Sequence changes in a nanobody modelled against a Citreimonas salinaria response regulator

The target is a response regulator receiver domain-containing protein from Citreimonas salinaria.

Target sequence: MRNVGTTSVLILDDEVIVALDLAQTVEDAGFSVSGPFHAAAPALQAIEQAPPRAAILDVNLGGQKTSRDVAALLSDMDVPFIFLTGYDVSGSDVLEAFPAVERVSKPVDMVGLIGWVQKTVVR

Starting nanobody, numbered sequentially rather than by an antibody scheme: QVQLQESGGGLVQAGGSLRLSCAASGRTSGLRIMGWFRQAPGKEREFVAAVRMSSGRTYNADSVKGRFTISRDNAKNTVSLQMNSLKPEDTAVYYCAAYAVSSRDGRGSTYWGQGTQVTVSS

Backbone model:
Amino acid sequence: MRNVGTTSVLILDDEVIVALDLAQTVEDAGFSVSGPFHAAAPALQAIEQAPPRAAILDVNLGGQKTSRDVAALLSDMDVPFIFLTGYDVSGSDVLEAFPAVERVSKPVDMVGLIGWVQKTVVR
Amino acid sequence: QVQLQESGGGLVQAGGSLRLSCAASGRTSGLRIMGWFRQAPGKEREFVAAVRMSSGRTYNADSVKGRFTISRDNAKNTVSLQMNSLKPEDTAVYYCAAYAVSSRDGRGSTYWGQGTQVTVSS
């Protein structure tokens, strides 16, 4: 059974416009959004205070920063998540650390991403 | 694709106001978000404000909250940025940005204007 309005999907992406569009798309599908966050630290704080039901994580967060620590925390808490991957290969060690985690390349296929959210959260 | 035309930049004294406009043309059926970024000399481009074209919901950077207001006109695919209580640190090139999603494959792209200079003198 879908728990619309109380189900939180965390969004982490340093590209502000992309993050806002992801948030709109998730909300239009009937889910609440945690964030969107543009850096790892506020995302980690939010997760510790209230774990989300699922998360969408950009691998690269600008500069040399990645979402590795956020992914590790979510994994420890058994919260499912999906990676967004860019053209840049600088996040390959993060992806190798989480080989079973599903990935969506940028530019994001929103139909596919929402399908994953719906399947993941409703279970 | 999407072409963006900015207007309204200029020179203004601290405490003054300016209004920027940006009109989108071309393949505008997939427009979802329009907004403004700025880049000061020697700094990275930073987010200023954005609006969701479907709902009118707005988002502002903390540095401009309470001073800048973004608004949209869906009939004209135009957004405006009202900038009040301007400070010297608001001096920058302001860029219009638009995010559009292709109806063909559902993928999105960000488009950028040429930029308009805003200069706030003390």
């Amino acid at each position: 059974m879908r728990n619309v309005g109380t189900t939180s999907v965390l969004i982490l992406d340093d590209e502000v416009i992309v993050a806002l569009d992801l948030a709109q798309t998730v909300e239009d599908a009937g889910f609440s959004v945690s964030g969107p966050f543009h850096a790892a630290a506020p995302a980690l704080q939010a997760i510790e205070q209230a774990p989300p039901r699922a998360a969408i994580l950009d691998v690269n967060l600008g500069g040399q920063k990645t979402s590795r620590d956020v992914a590790a925390l979510l994994s420890d808490m058994d919260v499912p998540f999906i990676f967004l991957t860019g053209y840049d290969v600088s996040g390959s060690d993060v992806l190798e650390a989480f080989p079973a985690v599903e990935r969506v390349s940028k530019p994001v296929d929103m139909v596919g991403l929402i399908g994953w959210v719906q399947k993941t959260v409703v279970r | 694709q999407v072409q963006l035309q900015e207007s309204g930049g200029g020179l203004v004294q601290a405490g003054g106001s300016l209004r920027l406009s940006c009109a989108a043309s071309g393949r505008t059926s997939g427009l979802r978000i329009m907004g403004w970024f700025r880049q000061a000399p020697g700094k990275e481009r930073e987010f200023v404000a954005a609006v969701r074209m479907s709902s009118g919901r707005t988002y502002n950077a903390d540095s401009v909250k309470g001073r800048f207001t973004i608004s949209r006109d869906n009939a004209k695919n135009t957004v405006s940025l009202q900038m009040n209580s301007l400070k010297p640190e608001d001096t920058a090139v302001y860029y219009c940005a638009a995010y559009a999603v292709s109806s063909r494959d559902g993928r999105g792209s960000t488009y950028w204007g040429q930029g308009t200079q805003v200069t706030v003198s003390s």

All structures are computed, and each reported shift in binding is a model's assessment of the predicted interface, not a measurement.

The first mutant combines G106Y and G108M in the binder's CDR3, and its predicted binding is reduced. In the starting design, which serves as the reference, these glycines only graze the target's Val108 and Pro107, respectively. The mutant cannot be placed on the target with confidence. Large side chains may crowd the loop or restrict its backbone, but neither change is tested alone.

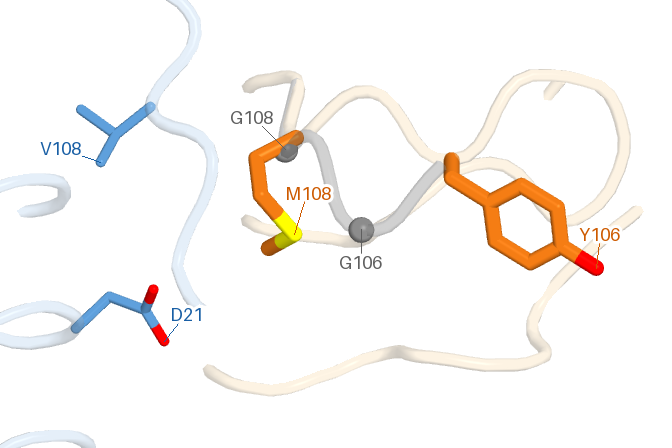
G106Y and G108M near target Asp21 and Val108, with the mutant superimposed on the earlier pose, old side chains in gray, new ones in orange and target residues in blue. Dashes in these pictures mark polar contacts in a single prediction; only those that persist from model to model count as bonds in the text.

With I33M in CDR1 and R107S in CDR3, the binder is superior by the score. Its Ile33 lies against target Ile17, Leu20 and Asp21, and Met33 retains the first two contacts. Ser107 rests on target Pro107 as the arginine did. The gains appear in CDR2, where Arg52 forms a salt bridge to target Asp21 and Arg57 a hydrogen bond to target Gln24. The benefit may therefore be indirect, through better seating of that loop. This mutant becomes the reference.

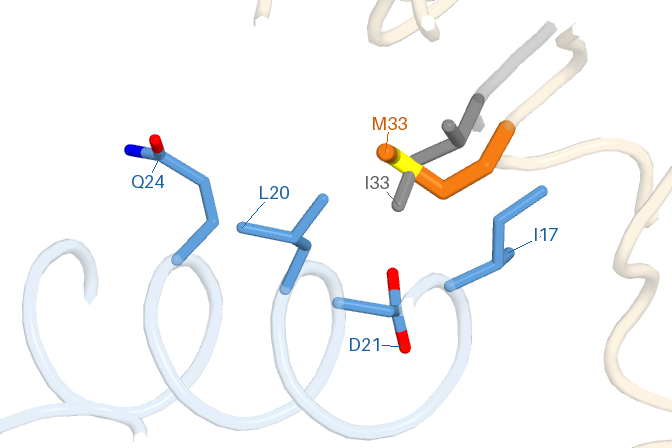
I33M beside target Ile17, Leu20, Asp21 and Gln24.

The CDR2 pair R57Y and Y59Q is expected to reduce affinity. Binder Arg57 forms a hydrogen bond to target Gln24 and a salt bridge to Glu27, whereas the uncharged Tyr57 makes no lasting contact. Binder Gln59 still meets target Leu20 but lacks the tyrosine's hydrogen bond to Gln24. Losing these links to the target helix plausibly contributes, and the reference is retained.

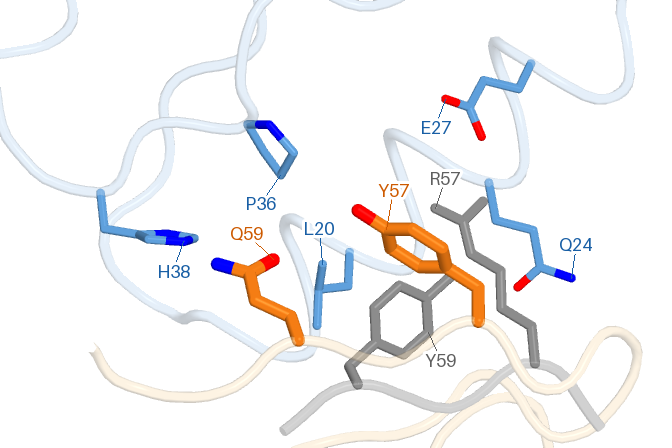
R57Y and Y59Q with target Leu20, Gln24, Glu27, Pro36 and His38.

For R57K and Y59N at the same positions, predicted binding is essentially unchanged. The binder loses the same polar bonds, but Lys57 lies against target Gln24, Asn59 stays on Leu20, and Arg52 gains a hydrogen bond to Gln24. Continued contact with this glutamine may be what compensates. The changes are not adopted.

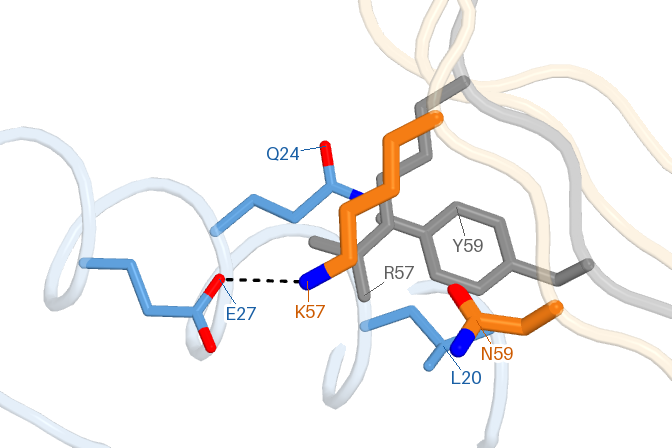
R57K and Y59N with target Leu20, Gln24 and Glu27.

Combining Y99N and G106S in CDR3 has a neutral predicted effect. Binder Tyr99 covers target Ile17, Val18 and Asp21, and the smaller asparagine gives up only Val18. At binder position 106, a faint contact with target Val108 becomes an equally faint one with Pro107. An aromatic ring at 99 thus seems dispensable, although the reference stays in place.

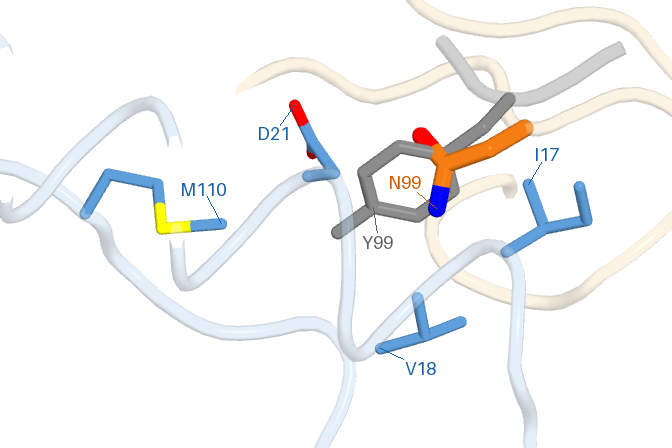
Y99N with target Ile17, Val18, Asp21 and Met110.

A mutant carrying Y99Q and D105S, both in CDR3, is inferior by the score. Binder Gln99 keeps target Ile17 and Asp21 and loses Val18, just as asparagine does. Binder Asp105 has no persistent partner, and its replacement only brushes target Asp109. These contacts do not explain why the result differs from that of Y99N with G106S. Both changes are dropped.

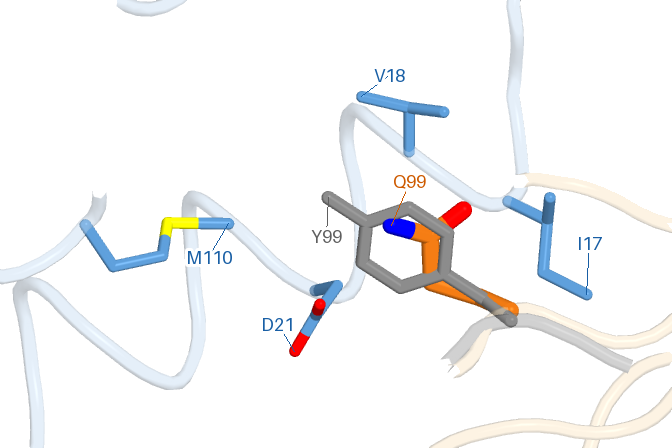
Y99Q with target Ile17, Val18, Asp21 and Met110.

When R32D in CDR1 accompanies Y59F in CDR2, predicted binding is greatly reduced, and no reliable pose emerges. In the reference, binder Arg32 forms a salt bridge with target Asp21, so an aspartate would set like charges together. Phenylalanine also lacks the hydroxyl that binder Tyr59 offers target Gln24. Since that bond is lost at little cost in the R57K and Y59N mutant, charge reversal is the likelier cause, though it is not isolated. The reference stands.

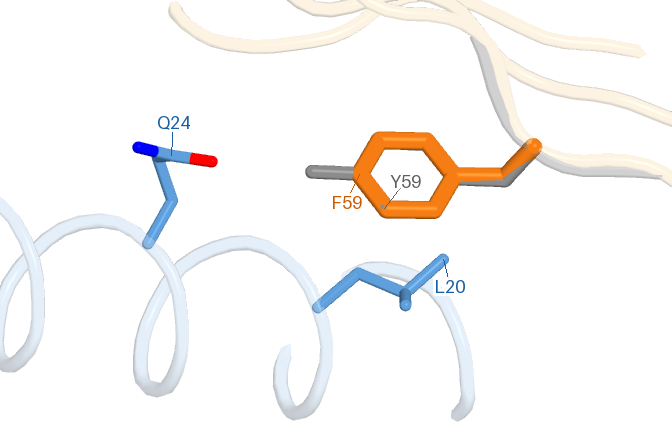
Y59F near target Leu20 and Gln24, with the mutant superimposed on the earlier pose.

The predicted effect of Y59D in CDR2 with V101L and D105N in CDR3 is negative. Binder Asp59 remains on target Leu20 without bonding to Gln24, while positions 101 and 105 lack stable contacts before and after. The binder shifts, losing the links from its Arg52 to target Asp21, Arg57 to Gln24 and Tyr99 to Val18. A carboxylate may be ill suited to a hydrophobic leucine on an acidic helix. None of the changes is kept.

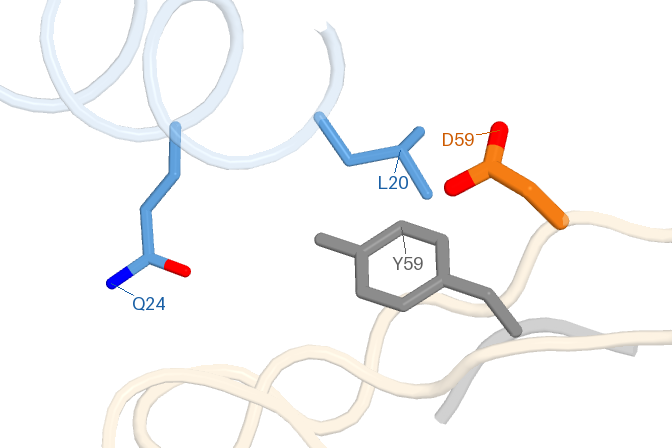
Y59D with target Leu20 and Gln24.

Together, R32K, R57Q and Y99L, one in each CDR, are expected to reduce affinity. Binder Lys32 preserves the salt bridge to target Asp21, but Gln57 has none to Glu27 and scarcely reaches Gln24. Binder Leu99 loses target Val18, and Tyr59 loses its bond to Gln24. As with R57Y, a looser hold from CDR2 may be responsible, and the mutant is set aside.

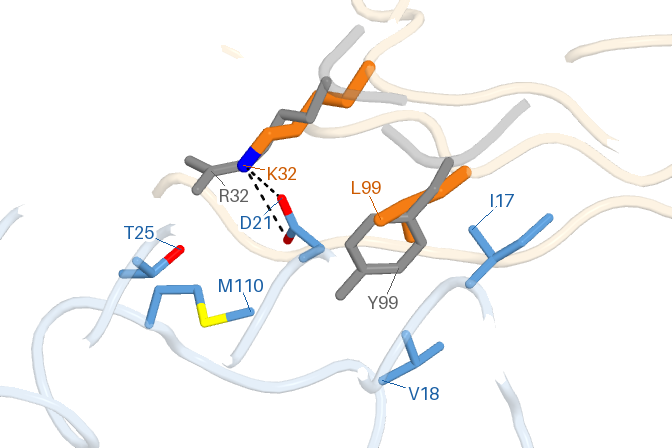
R32K and Y99L with target Ile17, Val18, Asp21, Thr25 and Met110.

G35L in CDR1 and R52Q in CDR2 leave predicted binding about the same. Binder Leu35 fills in against target Ile17, which the glycine hardly reaches. Binder Gln52 stays on target Gln24 but trades the Asp21 salt bridge for a hydrogen bond to the Leu20 backbone. In a shifted pose, binder Ser54 bonds to target Gln24 in place of Arg57 and Tyr59, Tyr99 bonds to target Asp21, and Thr110 replaces Met33 against target Ile17. Gains and losses appear to cancel, and the reference is unchanged.

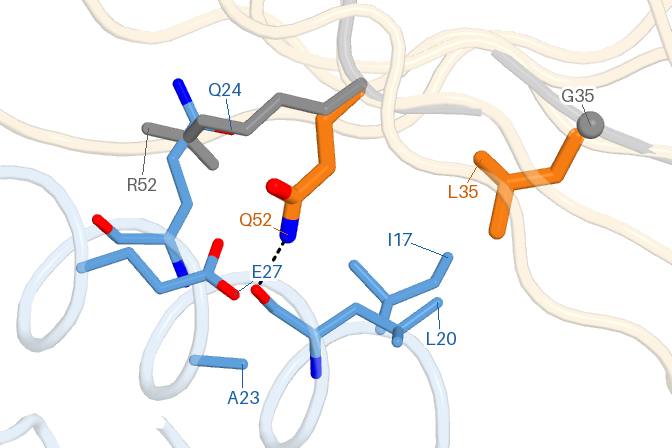
G35L and R52Q with target Ile17, Leu20, Ala23, Gln24 and Glu27, the old binder superimposed on the new pose.

Predicted binding is improved by the CDR3 combination V101G, G106S and S109D. Binder Ser109 has no steady partner, whereas Asp109 lies against target Pro107 and makes hydrogen bonds to Tyr87, one involving backbone. Binder Gly101 only skims target Pro107, and Ser106 makes no stable contact. Binder Arg57 settles against target Gln24, while Met33 leaves target Leu20 and Ser107 leaves target Pro107. The new attachment at the target's Tyr87 is the most evident explanation, and all three changes enter the reference.

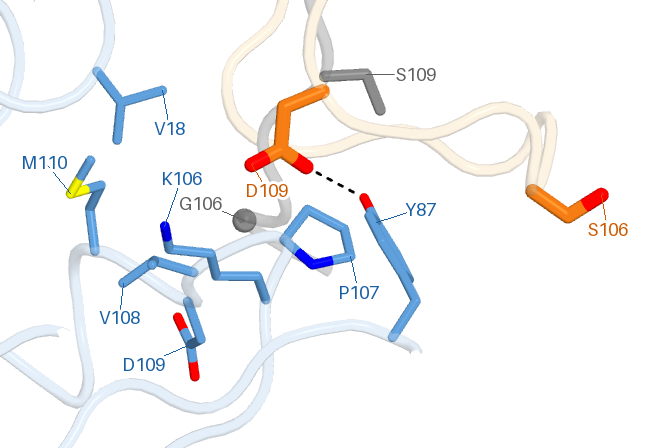
G106S and S109D with target Val18, Tyr87, Lys106, Pro107, Val108, Asp109 and Met110.

The mutant with M33K in CDR1 and Y99T and G108R in CDR3 is far inferior by the score and has no trustworthy pose. In the reference, binder Met33 and Tyr99 both cover target Ile17 and Asp21, and Gly108 lightly touches target Tyr87. Lysine could put a charge against the isoleucine, threonine may cover too little of it, and arginine may crowd the loop. These possibilities cannot be separated, and the changes are discarded.

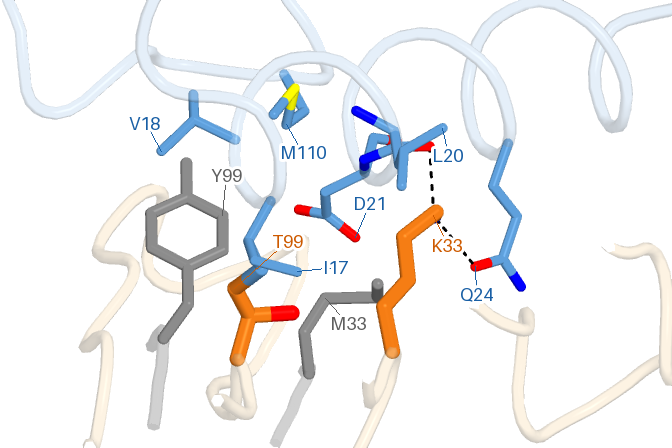
M33K and Y99T with target Ile17, Val18, Leu20, Asp21, Gln24 and Met110.

G35A in CDR1 with D109Q in CDR3 gives a negative predicted effect. Binder Ala35 makes fuller contact with target Ile17, and Met33 regains Leu20, but Gln109 holds neither Tyr87 nor Pro107 of the target. Binder Arg52 also loses a salt bridge to target Asp28, and Arg57 no longer lies against Gln24. The result supports a role for the short, charged aspartate as a hydrogen-bond acceptor, without proving it. The reference keeps Gly35 and Asp109.

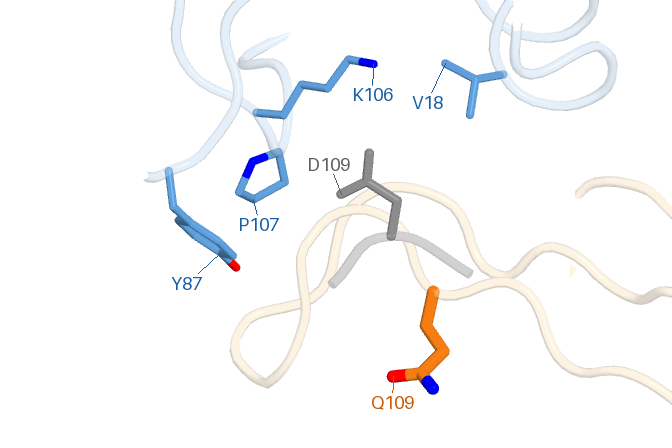
D109Q with target Val18, Tyr87, Lys106 and Pro107.

With A50L and Y59H in CDR2, predicted binding is reduced. Binder Leu50 presses on target Ile17 and Leu20, which alanine only approaches, and His59 keeps Leu20 but not the bond to Gln24. The pose moves, so that binder Met33 reaches target Leu20 and Arg52 bonds to Gln24 and the Leu20 backbone. However, binder Arg52 loses target Asp28, Phe47 loses Leu20, and Arg32 fits less closely against Asp21. The added bulk may displace the helix from its better seat, and neither change is retained.

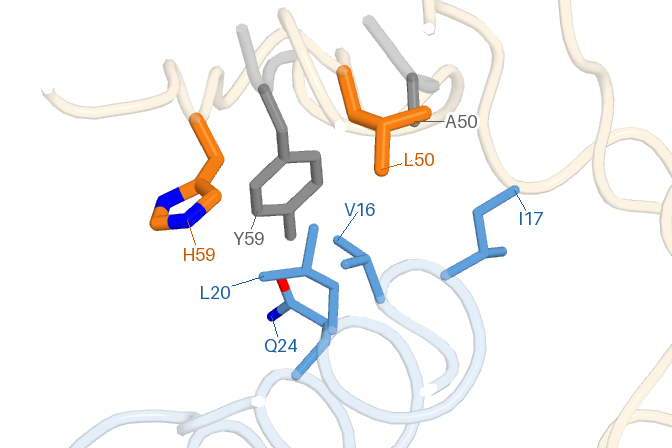
A50L and Y59H with target Val16, Ile17, Leu20 and Gln24.

The CDR3 changes Y99N, A100G and T110I are together expected to enhance affinity. Binder Asn99 stays on target Ile17 and makes a hydrogen bond to Asp21 but leaves Val18. Binder Ile110 covers target Glu15, Ile17 and Val18, where threonine has no lasting contact, and position 100 has no stable partner in either form. Binder Phe37 gains target Val16, while Asp105 meets Val111 and pairs backbone to backbone with Met110. Because Y99N is neutral alongside G106S, the gain may depend on isoleucine taking over the hydrophobic contact, perhaps helped by a more flexible glycine. This mutant becomes the reference.

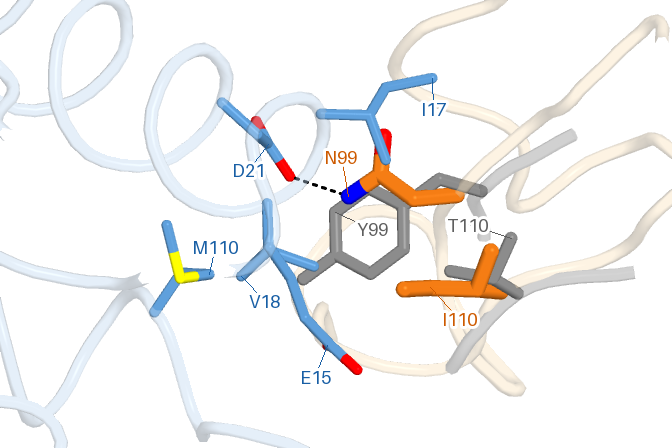
Y99N and T110I with target Glu15, Ile17, Val18, Asp21 and Met110.

This last reference is the best design overall, far superior to the start by the score and with a confidently predicted interface. It carries I33M, Y99N, A100G, V101G, G106S, R107S, S109D and T110I.

Final sequence: QVQLQESGGGLVQAGGSLRLSCAASGRTSGLRMMGWFRQAPGKEREFVAAVRMSSGRTYNADSVKGRFTISRDNAKNTVSLQMNSLKPEDTAVYYCAANGGSSRDSSGDIYWGQGTQVTVSS

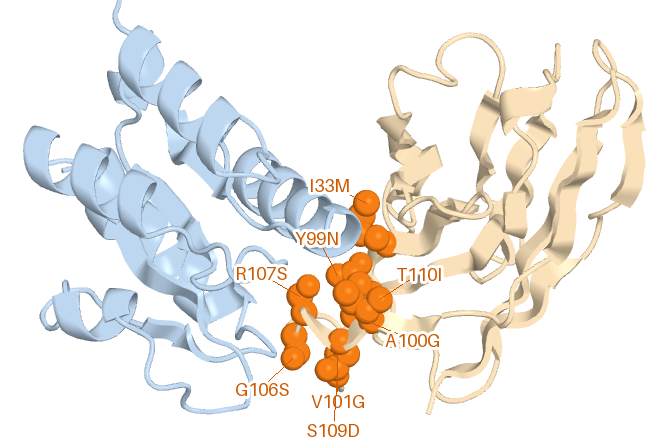
The final complex, with the target in pale blue, the binder in pale orange and side chains that differ from the start as orange spheres.

The predictions favor a binder that covers the hydrophobic start of the target helix and complements its polar continuation. Target Val16, Ile17, Val18 and Leu20 are met by nonpolar or aromatic side chains: binder Met33, Ile110, Tyr59 and the framework residues Phe37 and Phe47. Target Asp21, Glu27 and Asp28 suit positive charges, supplied by binder Arg32, Arg52 and Arg57, although some individual salt bridges are replaceable. Target Gln24 and Thr25 take hydrogen bonds from these arginines, with Tyr59 adding one to Gln24.

In CDR3, the predictions favor short polar residues, with binder Asn99 and Ser107 bonding to target Asp21 and Asp109 to target Tyr87. The backbones of binder Ser107 and Asp105 pair with those of target Val108 and Met110. Judging from changes tested only in combination, the features to avoid are acidic residues at binder positions 32 and 59, tyrosine or glutamine at 57, lysine at 33, added bulk at 50, large side chains at 106 and 108, and loss of the aspartate at 109.